The target is a GyrI-like small molecule binding domain-containing protein from Lactobacillus acetotolerans.

Target sequence: MDRIQEAVTFVGRPFPDTMMDKQRSYTACNMKMENDPVFQKFLKDNNLQTQRTNMIVFGPDNFMYWYGVLTNKVKNIPSGLMKYQLPKAKVAEESSADQTLAFFNTPLNAVLPKFLKKLATRGVKVYENVGDSPTPYVLQTLNLDTKKLTQTLYVEASK

Starting minibinder: LRKENYSLEDVREIYEKAMREIPEDDEDLKRYARRFYDFMKLYIKFFKGMPNFQKYLKMYVGKFIDRVFG

Modelled complex:
Amino acid sequence: MDRIQEAVTFVGRPFPDTMMDKQRSYTACNMKMENDPVFQKFLKDNNLQTQRTNMIVFGPDNFMYWYGVLTNKVKNIPSGLMKYQLPKAKVAEESSADQTLAFFNTPLNAVLPKFLKKLATRGVKVYENVGDSPTPYVLQTLNLDTKKLTQTLYVEASK
Amino acid sequence: LRKENYSLEDVREIYEKAMREIPEDDEDLKRYARRFYDFMKLYIKFFKGMPNFQKYLKMYVGKFIDRVFG
Repeated sequence: MDRIQEAVTFVGRPFPDTMMDKQRSYTACNMKMENDPVFQKFLKDNNLQTQRTNMIVFGPDNFMYWYGVLTNKVKNIPSGLMKYQLPKAKVAEESSADQTLAFFNTPLNAVLPKFLKKLATRGVKVYENVGDSPTPYVLQTLNLDTKKLTQTLYVEASK
Repeated sequence: LRKENYSLEDVREIYEKAMREIPEDDEDLKRYARRFYDFMKLYIKFFKGMPNFQKYLKMYVGKFIDRVFG
């Protein structure tokens, strides 16, 4: 389903593509964030404990995997966390039910091609290499209470 | 341009050279260069000290040089 996503800030930590494990997953990095007292306190202090978002920022030759949350209501972030500003854009997304944090431990090369193919099949313009897009972002947001997972591709900058 | 070890200053100089030499109307290549520099700043700032840091740094810079300068 296509929609306009307003500008939003990602807060979390980046992990380069070279930090994947032998199974090409970010399992160890995900666990590090879930056990990180700085990140956990940030979530609690800002009422963000029910959200987790992965952001994949593609380059043509590499990508950066971010673990964190989306928010527009935080002025100060603690040392050790970083901000990334996402633009207002047309996005395409797919949702699934009954997902847990275990979803994030699935290798990206099993998850992302399936998602992108699903979008392309229904007519979304998907770059052959997402890193060539002016908006080279994929988000995967989990609501821990509802277990709804939403995967989002940025398609075109708006405005 | 090519080195065995890179500092952030080396990367900045390569980026600035690229931005001077990329045709003004080539927005795709300029965007590629900006993304390279943003990635490298993050990588050097947060991942210095990882095993094989300079090997990966050389790999990232080498791909950039190949793409922009041939």

All structures and outcomes here come from computational prediction, and none has been measured.

## Variant 1

The binder's second helix takes three mutations: F to L at position 39, L to H at 42 and F to G at 47. On the target, F39 contacts N62 and M64, L42 contacts M64 and M82, and F47 covers P14, P16 and M19. Here the mutations keep predicted binding about steady, and the starting design remains the current lead. L39 meets target G59 and F63, while H42 meets M64, W66 and Y84, perhaps offsetting the lost ring at 47.

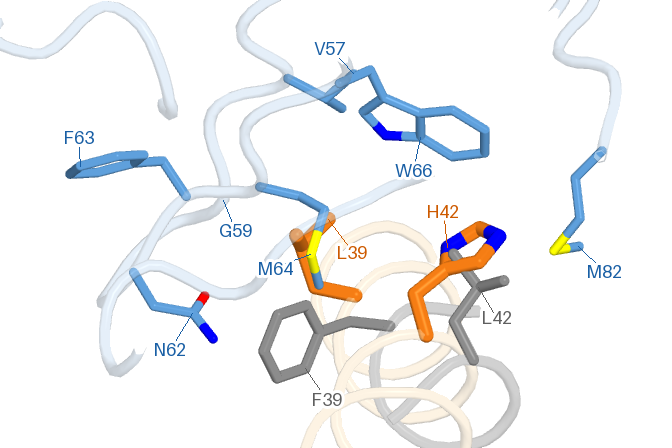
Mutations at 39 and 42 near target N62, M64 and W66, with old side chains gray, new ones orange and target residues blue. Throughout, dashed lines are the polar contacts of just the one model drawn; the discussion ignores those that don't recur across predictions.

## Variant 2

The mutations are R to N at position 35, F to D at 46 and F to P at 47. R35 hydrogen-bonds to the target backbone at G131, S133 and P134, while the two rings cover target M82, P14, P16 and M19. The combination likely strongly disfavors complex formation and is dropped. No reliable pose emerges. Lost reach, a charge against nonpolar surface and a helix-breaking proline could each contribute.

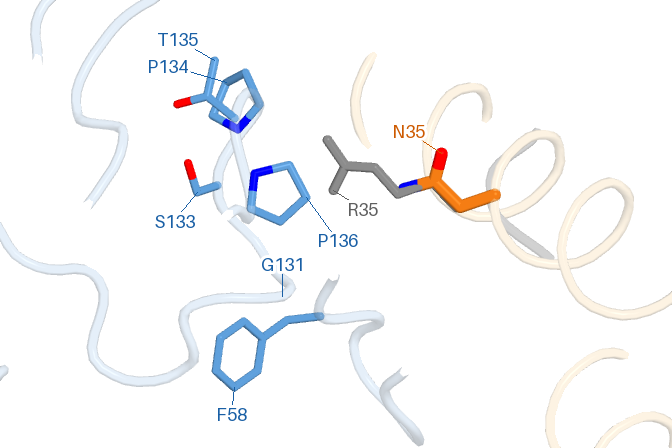
R to N at 35, overlaid on the earlier pose near target G131, S133 and P134.

## Variant 3

R to N at position 35 now accompanies R to E at 31, where the arginine grazes target D132, S133 and P134. Predicted engagement falls far below the current lead's, so both arginines stay. The model cannot place this binder confidently. Asparagine may fall short of the target backbone, and glutamate may repel target D132.

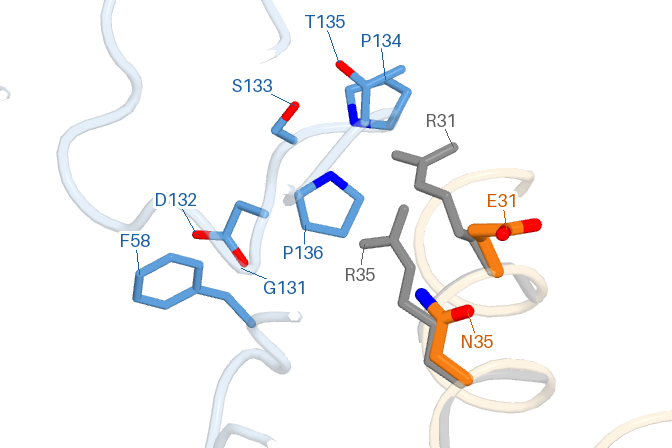
Mutations at 31 and 35, overlaid on the earlier pose near target D132 and P134.

## Variant 4

L to F at position 42 accompanies K to T at 63, in the third helix. L42 rests against target M64 and M82, and K63 brushes target D61. Here the pair lowers predicted binding and is discarded. With no dependable pose, crowding at 42 and lost charge attraction at 63 are only guesses.

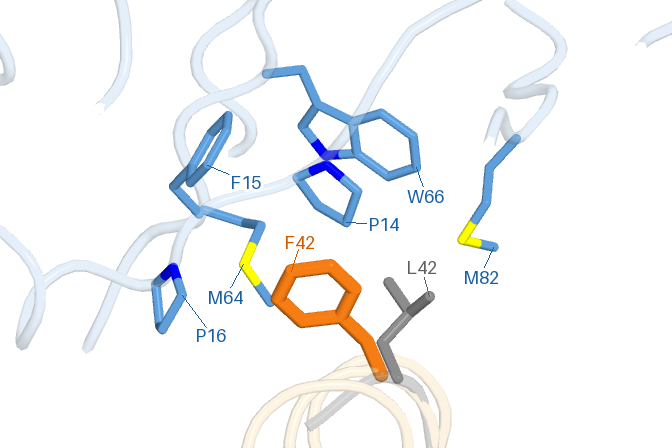
L to F at 42, overlaid on the earlier pose near target M64 and M82.

## Variant 5

M to E at position 50 alters a binder loop residue touching target M19. The mutation likely favors complex formation, and this variant becomes the current lead. E50 touches the same methionine, so the contacts do not explain the gain.

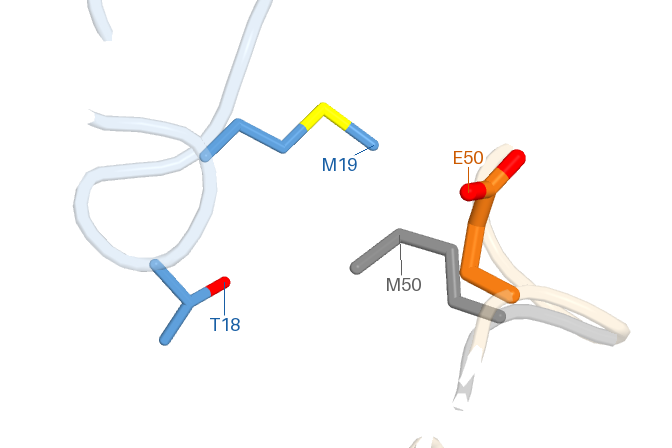
M to E at 50, beside target T18 and M19.

## Variant 6

The mutations are Y to T at position 32, R to G at 35 and Y to F at 43. Y32 lies against target P60 and hydrogen-bonds to D61, R35 bonds to the target backbone, and Y43 touches target P16. Predicted engagement is reduced, and the current lead stands. T32 retains target P60 and F43 retains P16, but the hydrogen bonds from 32 and 35 vanish, a plausible cost.

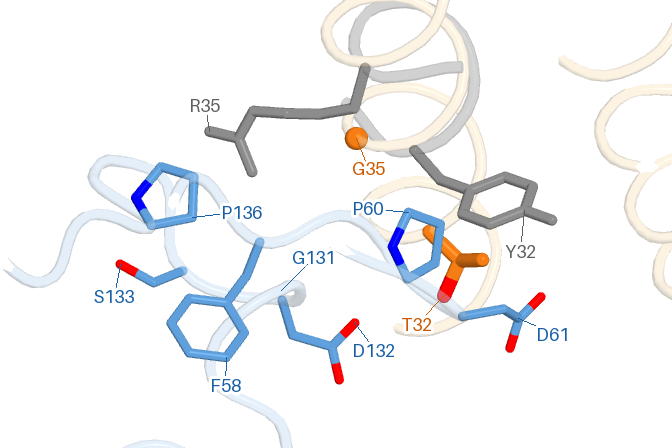
Mutations at 32 and 35, near target P60, D61 and G131.

## Variant 7

S to T at position 7, in a loop away from the interface, accompanies F to S at 39, whose ring contacts target P16, N62 and M64. Here the pair greatly raises predicted binding and is carried forward. S39 only skims target G59, P60 and N62, but the binder shifts: R35 gains target P60 and D132, and L42 gains Y84. The smaller side chain may allow this reseating, though T7 could also contribute.

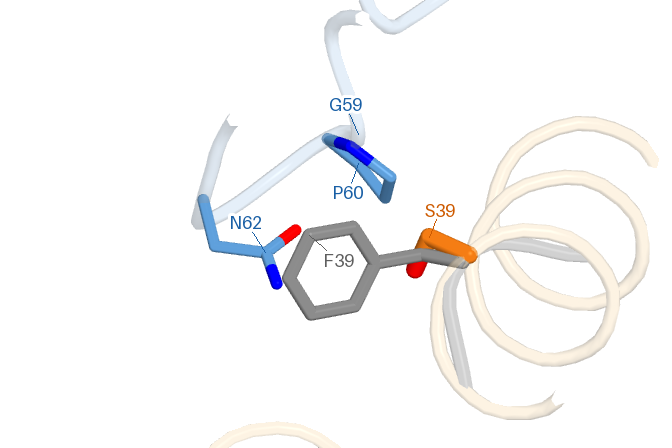
F to S at 39 near target G59, P60 and N62, with the old binder overlaid on the new pose.

## Variant 8

G to N at position 70 changes the binder's C-terminal residue, which has no lasting target contact. The mutation likely leaves complex formation about unaffected and is not kept. N70 also stays clear of the target.

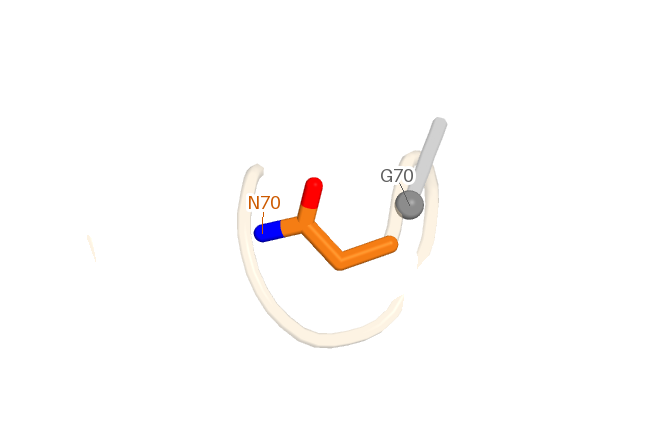
G to N at 70, with no target residue nearby.

## Variant 9

G to N at position 70 returns with E to P at 24, both in loops off the interface. Predicted engagement drops sharply, and the pair is rejected. Neither new residue reaches the target, yet F46 loses target Y84 and K63 loses its salt bridge to target D61. Since N70 alone is neutral, the proline is the likelier cause, perhaps by distorting the loop before the second helix.

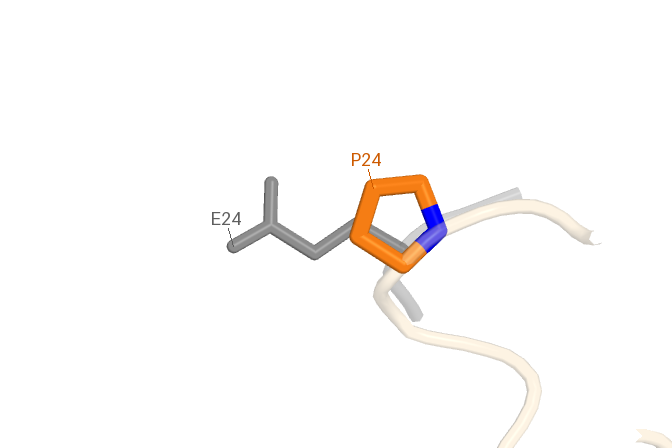
E to P at 24, with no target residue nearby.

## Variant 10

The mutations are D to E at position 38, S to F at 39 and G to N at 70. Of the old residues, only S39 skims the target, at G59, P60 and N62. Here the set raises predicted binding and gives a new current lead. E38 and N70 make no stable contact, while F39 nestles among target V57, F58, G59, N62, F63 and M64. The ring now has a broader, largely nonpolar seat than before, which probably helps, although its effect is not isolated.

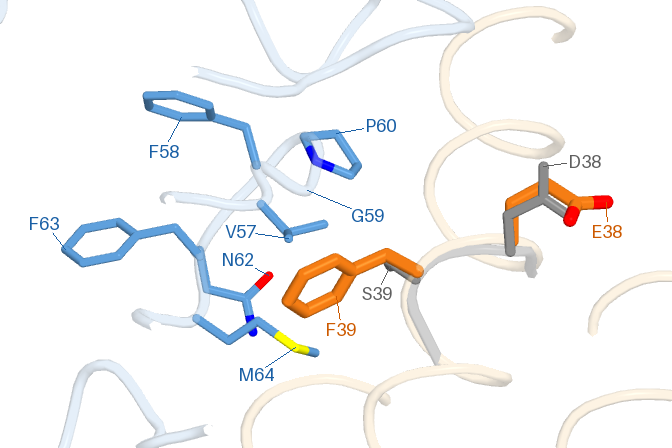
Mutations at 38 and 39, near target V57, F58, F63 and M64.

## Variant 11

F to Y at position 39 adds a hydroxyl to that nestled ring, and Y to R at 56 replaces a residue touching target T18. The pair likely strongly disfavors complex formation and is dropped. R56 keeps its partner, but Y39 hydrogen-bonds to target D17 and leaves V57, F58 and G59. The hydroxyl may draw the ring out of its seat.

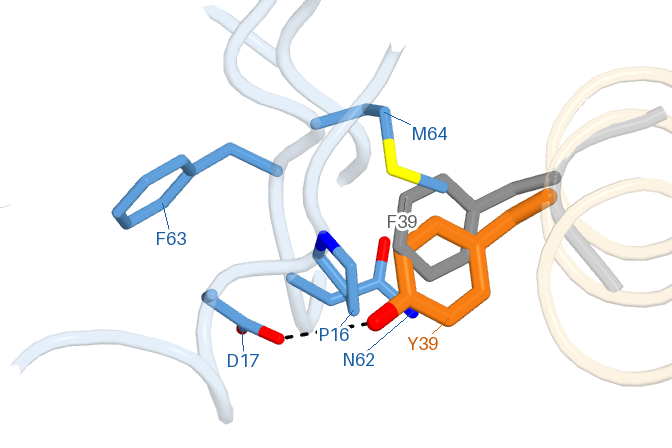
F to Y at 39 near target D17, F63 and M64, with the old binder overlaid on the new pose.

## Variant 12

The mutations are R to W at position 35, Y to W at 43 and F to M at 46. On the target, R35 contacts P60, D132 and P134, Y43 grazes P16 and M64, and F46 covers P14, W66, M82 and Y84. Predicted engagement is greatly reduced, so none is kept. The pose shifts, and M46 loses target W66 and Y84. W35 occupies target F58 and G59, apparently displacing F39.

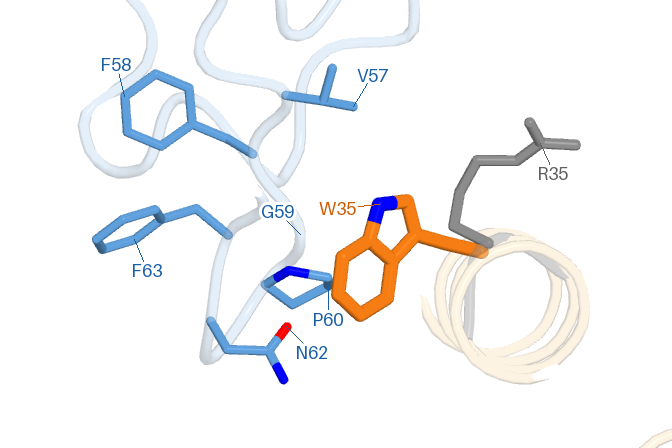
R to W at 35 near target F58, G59 and P60, with the old binder overlaid on the new pose.

## Variant 13

R to F at position 35, beside target D132, accompanies F to R at 47, whose ring covers target P14, F15, P16 and M64. Here the pair sharply lowers predicted binding and is discarded. The binder shifts, and F35 takes target V57, F58 and G59 from F39. R47 hydrogen-bonds to the backbone of target P14, probably a poor trade for nonpolar packing.

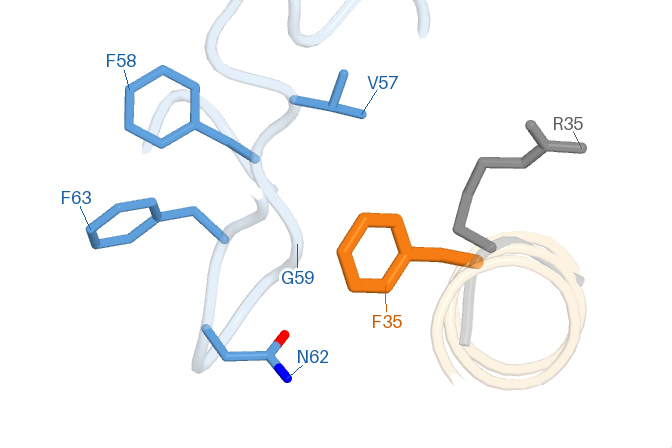
R to F at 35 near target V57, F58 and G59, with the old binder overlaid on the new pose.

## Variant 14

The mutations are R to H at position 31, R to Y at 35 and L to I at 42. Both arginines touch target D132, and L42 touches target Y84. The set likely disfavors complex formation and is not adopted. In a shifted pose, H31 bonds to the backbone of target G131, and I42 reaches target P14, M64, W66 and M82. Y35 bonds to target N62 and covers F58 and G59, again suggesting that a ring here competes with F39.

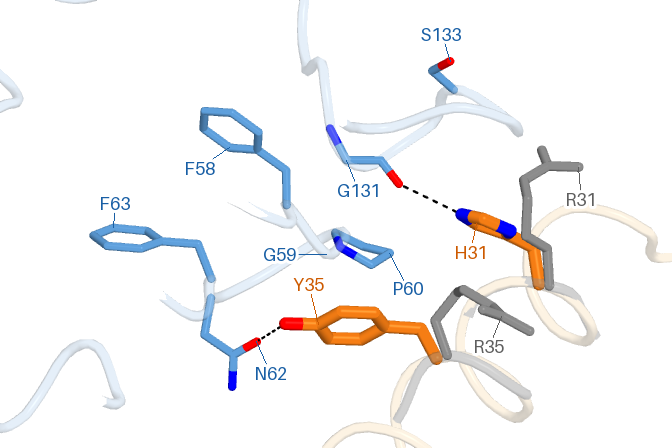
Mutations at 31 and 35 near target F58, N62 and G131, with the old binder overlaid on the new pose.

## Variant 15

The mutations are F to Y at position 46, F to M at 47 and K to R at 63. The rings span the target surface around P14, P16 and W66, and K63 touches target D61. Predicted engagement falls steeply, and the current lead stands. R63 bonds to the backbone of target D61, but Y46 loses target W66 and Y84, and M47 loses P14, F15 and M64. Thinner nonpolar packing may be responsible.

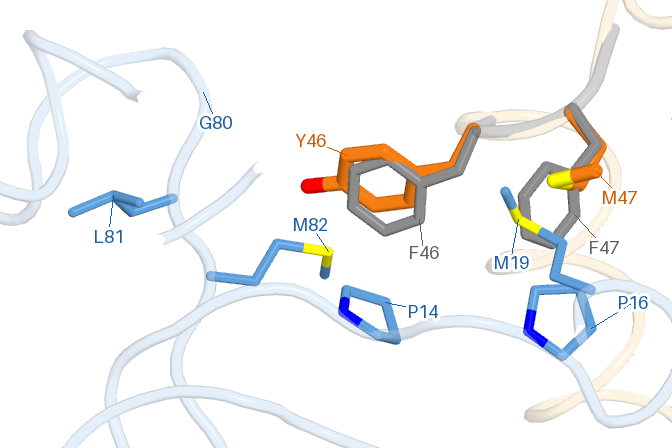
Mutations at 46 and 47 near target P14, P16 and M82, with the old binder overlaid on the new pose.

## Variant 16

F to W at position 47, over target P14, F15, P16 and M64, accompanies Y to A at 56, against target T18. Here the pair greatly lowers predicted binding and is rejected. W47 trades target M64 for M19, and A56 hardly reaches T18. Either an oversized ring or the lost tyrosine could account for it.

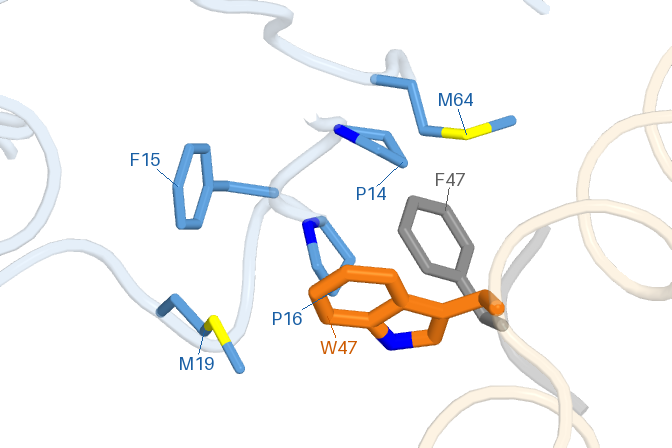
F to W at 47, near target P14, P16, M19 and M64.

## Variant 17

Y to F at position 32 and K to F at 63 replace residues touching target D61, to which Y32 hydrogen-bonds. The pair likely strongly disfavors complex formation and is dropped. No trustworthy pose results, possibly because the aspartate loses both a hydroxyl partner and a nearby positive charge.

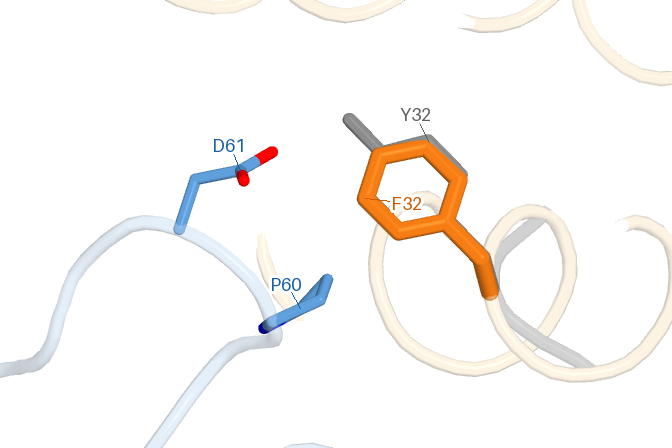
Y to F at 32, overlaid on the earlier pose near target P60 and D61.

## What the predictions favor

Variant 10 is the best design, with predicted binding far above the start and a confidently modelled interface.

Its sequence: LRKENYTLEDVREIYEKAMREIPEDDEDLKRYARRFYEFMKLYIKFFKGEPNFQKYLKMYVGKFIDRVFN

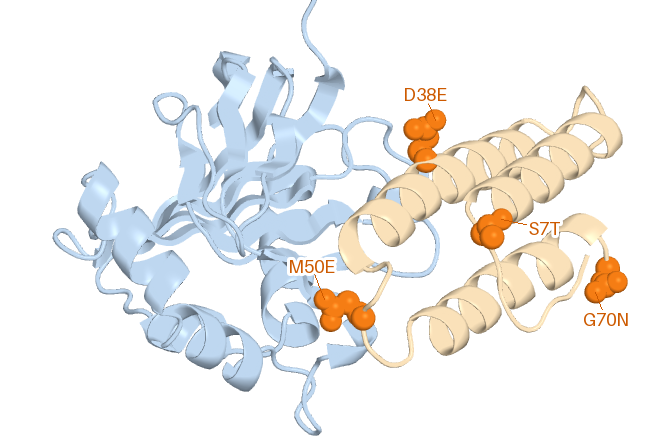
The final complex, with the target pale blue, the binder pale orange and side chains that differ from the start as orange spheres.

This design carries T7, E38, E50 and N70, with F39 restored. None of the new residues holds a steady target contact, so the gain may reflect how the original side chains are seated.

The predictions favor a nonpolar center on the binder's second helix: F39 against target V57, F58, F63 and M64, L42 against Y84, F46 against P14, W66 and M82, and F47 against P14, F15 and P16. These preferences seem to depend on the pose, since earlier designs tolerate small residues at 39 and 47.

Around that center, they favor polar and positive side chains: R31 and R35 by target D132, Y32 and K63 by target D61, and Y60 bonded to target D17, with Y56 covering target T18. They argue against aromatic or short residues at 35, a hydroxyl on the ring at 39, stripping target D61 of polar partners, and proline at 24. Most of these lessons come from combined mutations, so they are less certain for any single position.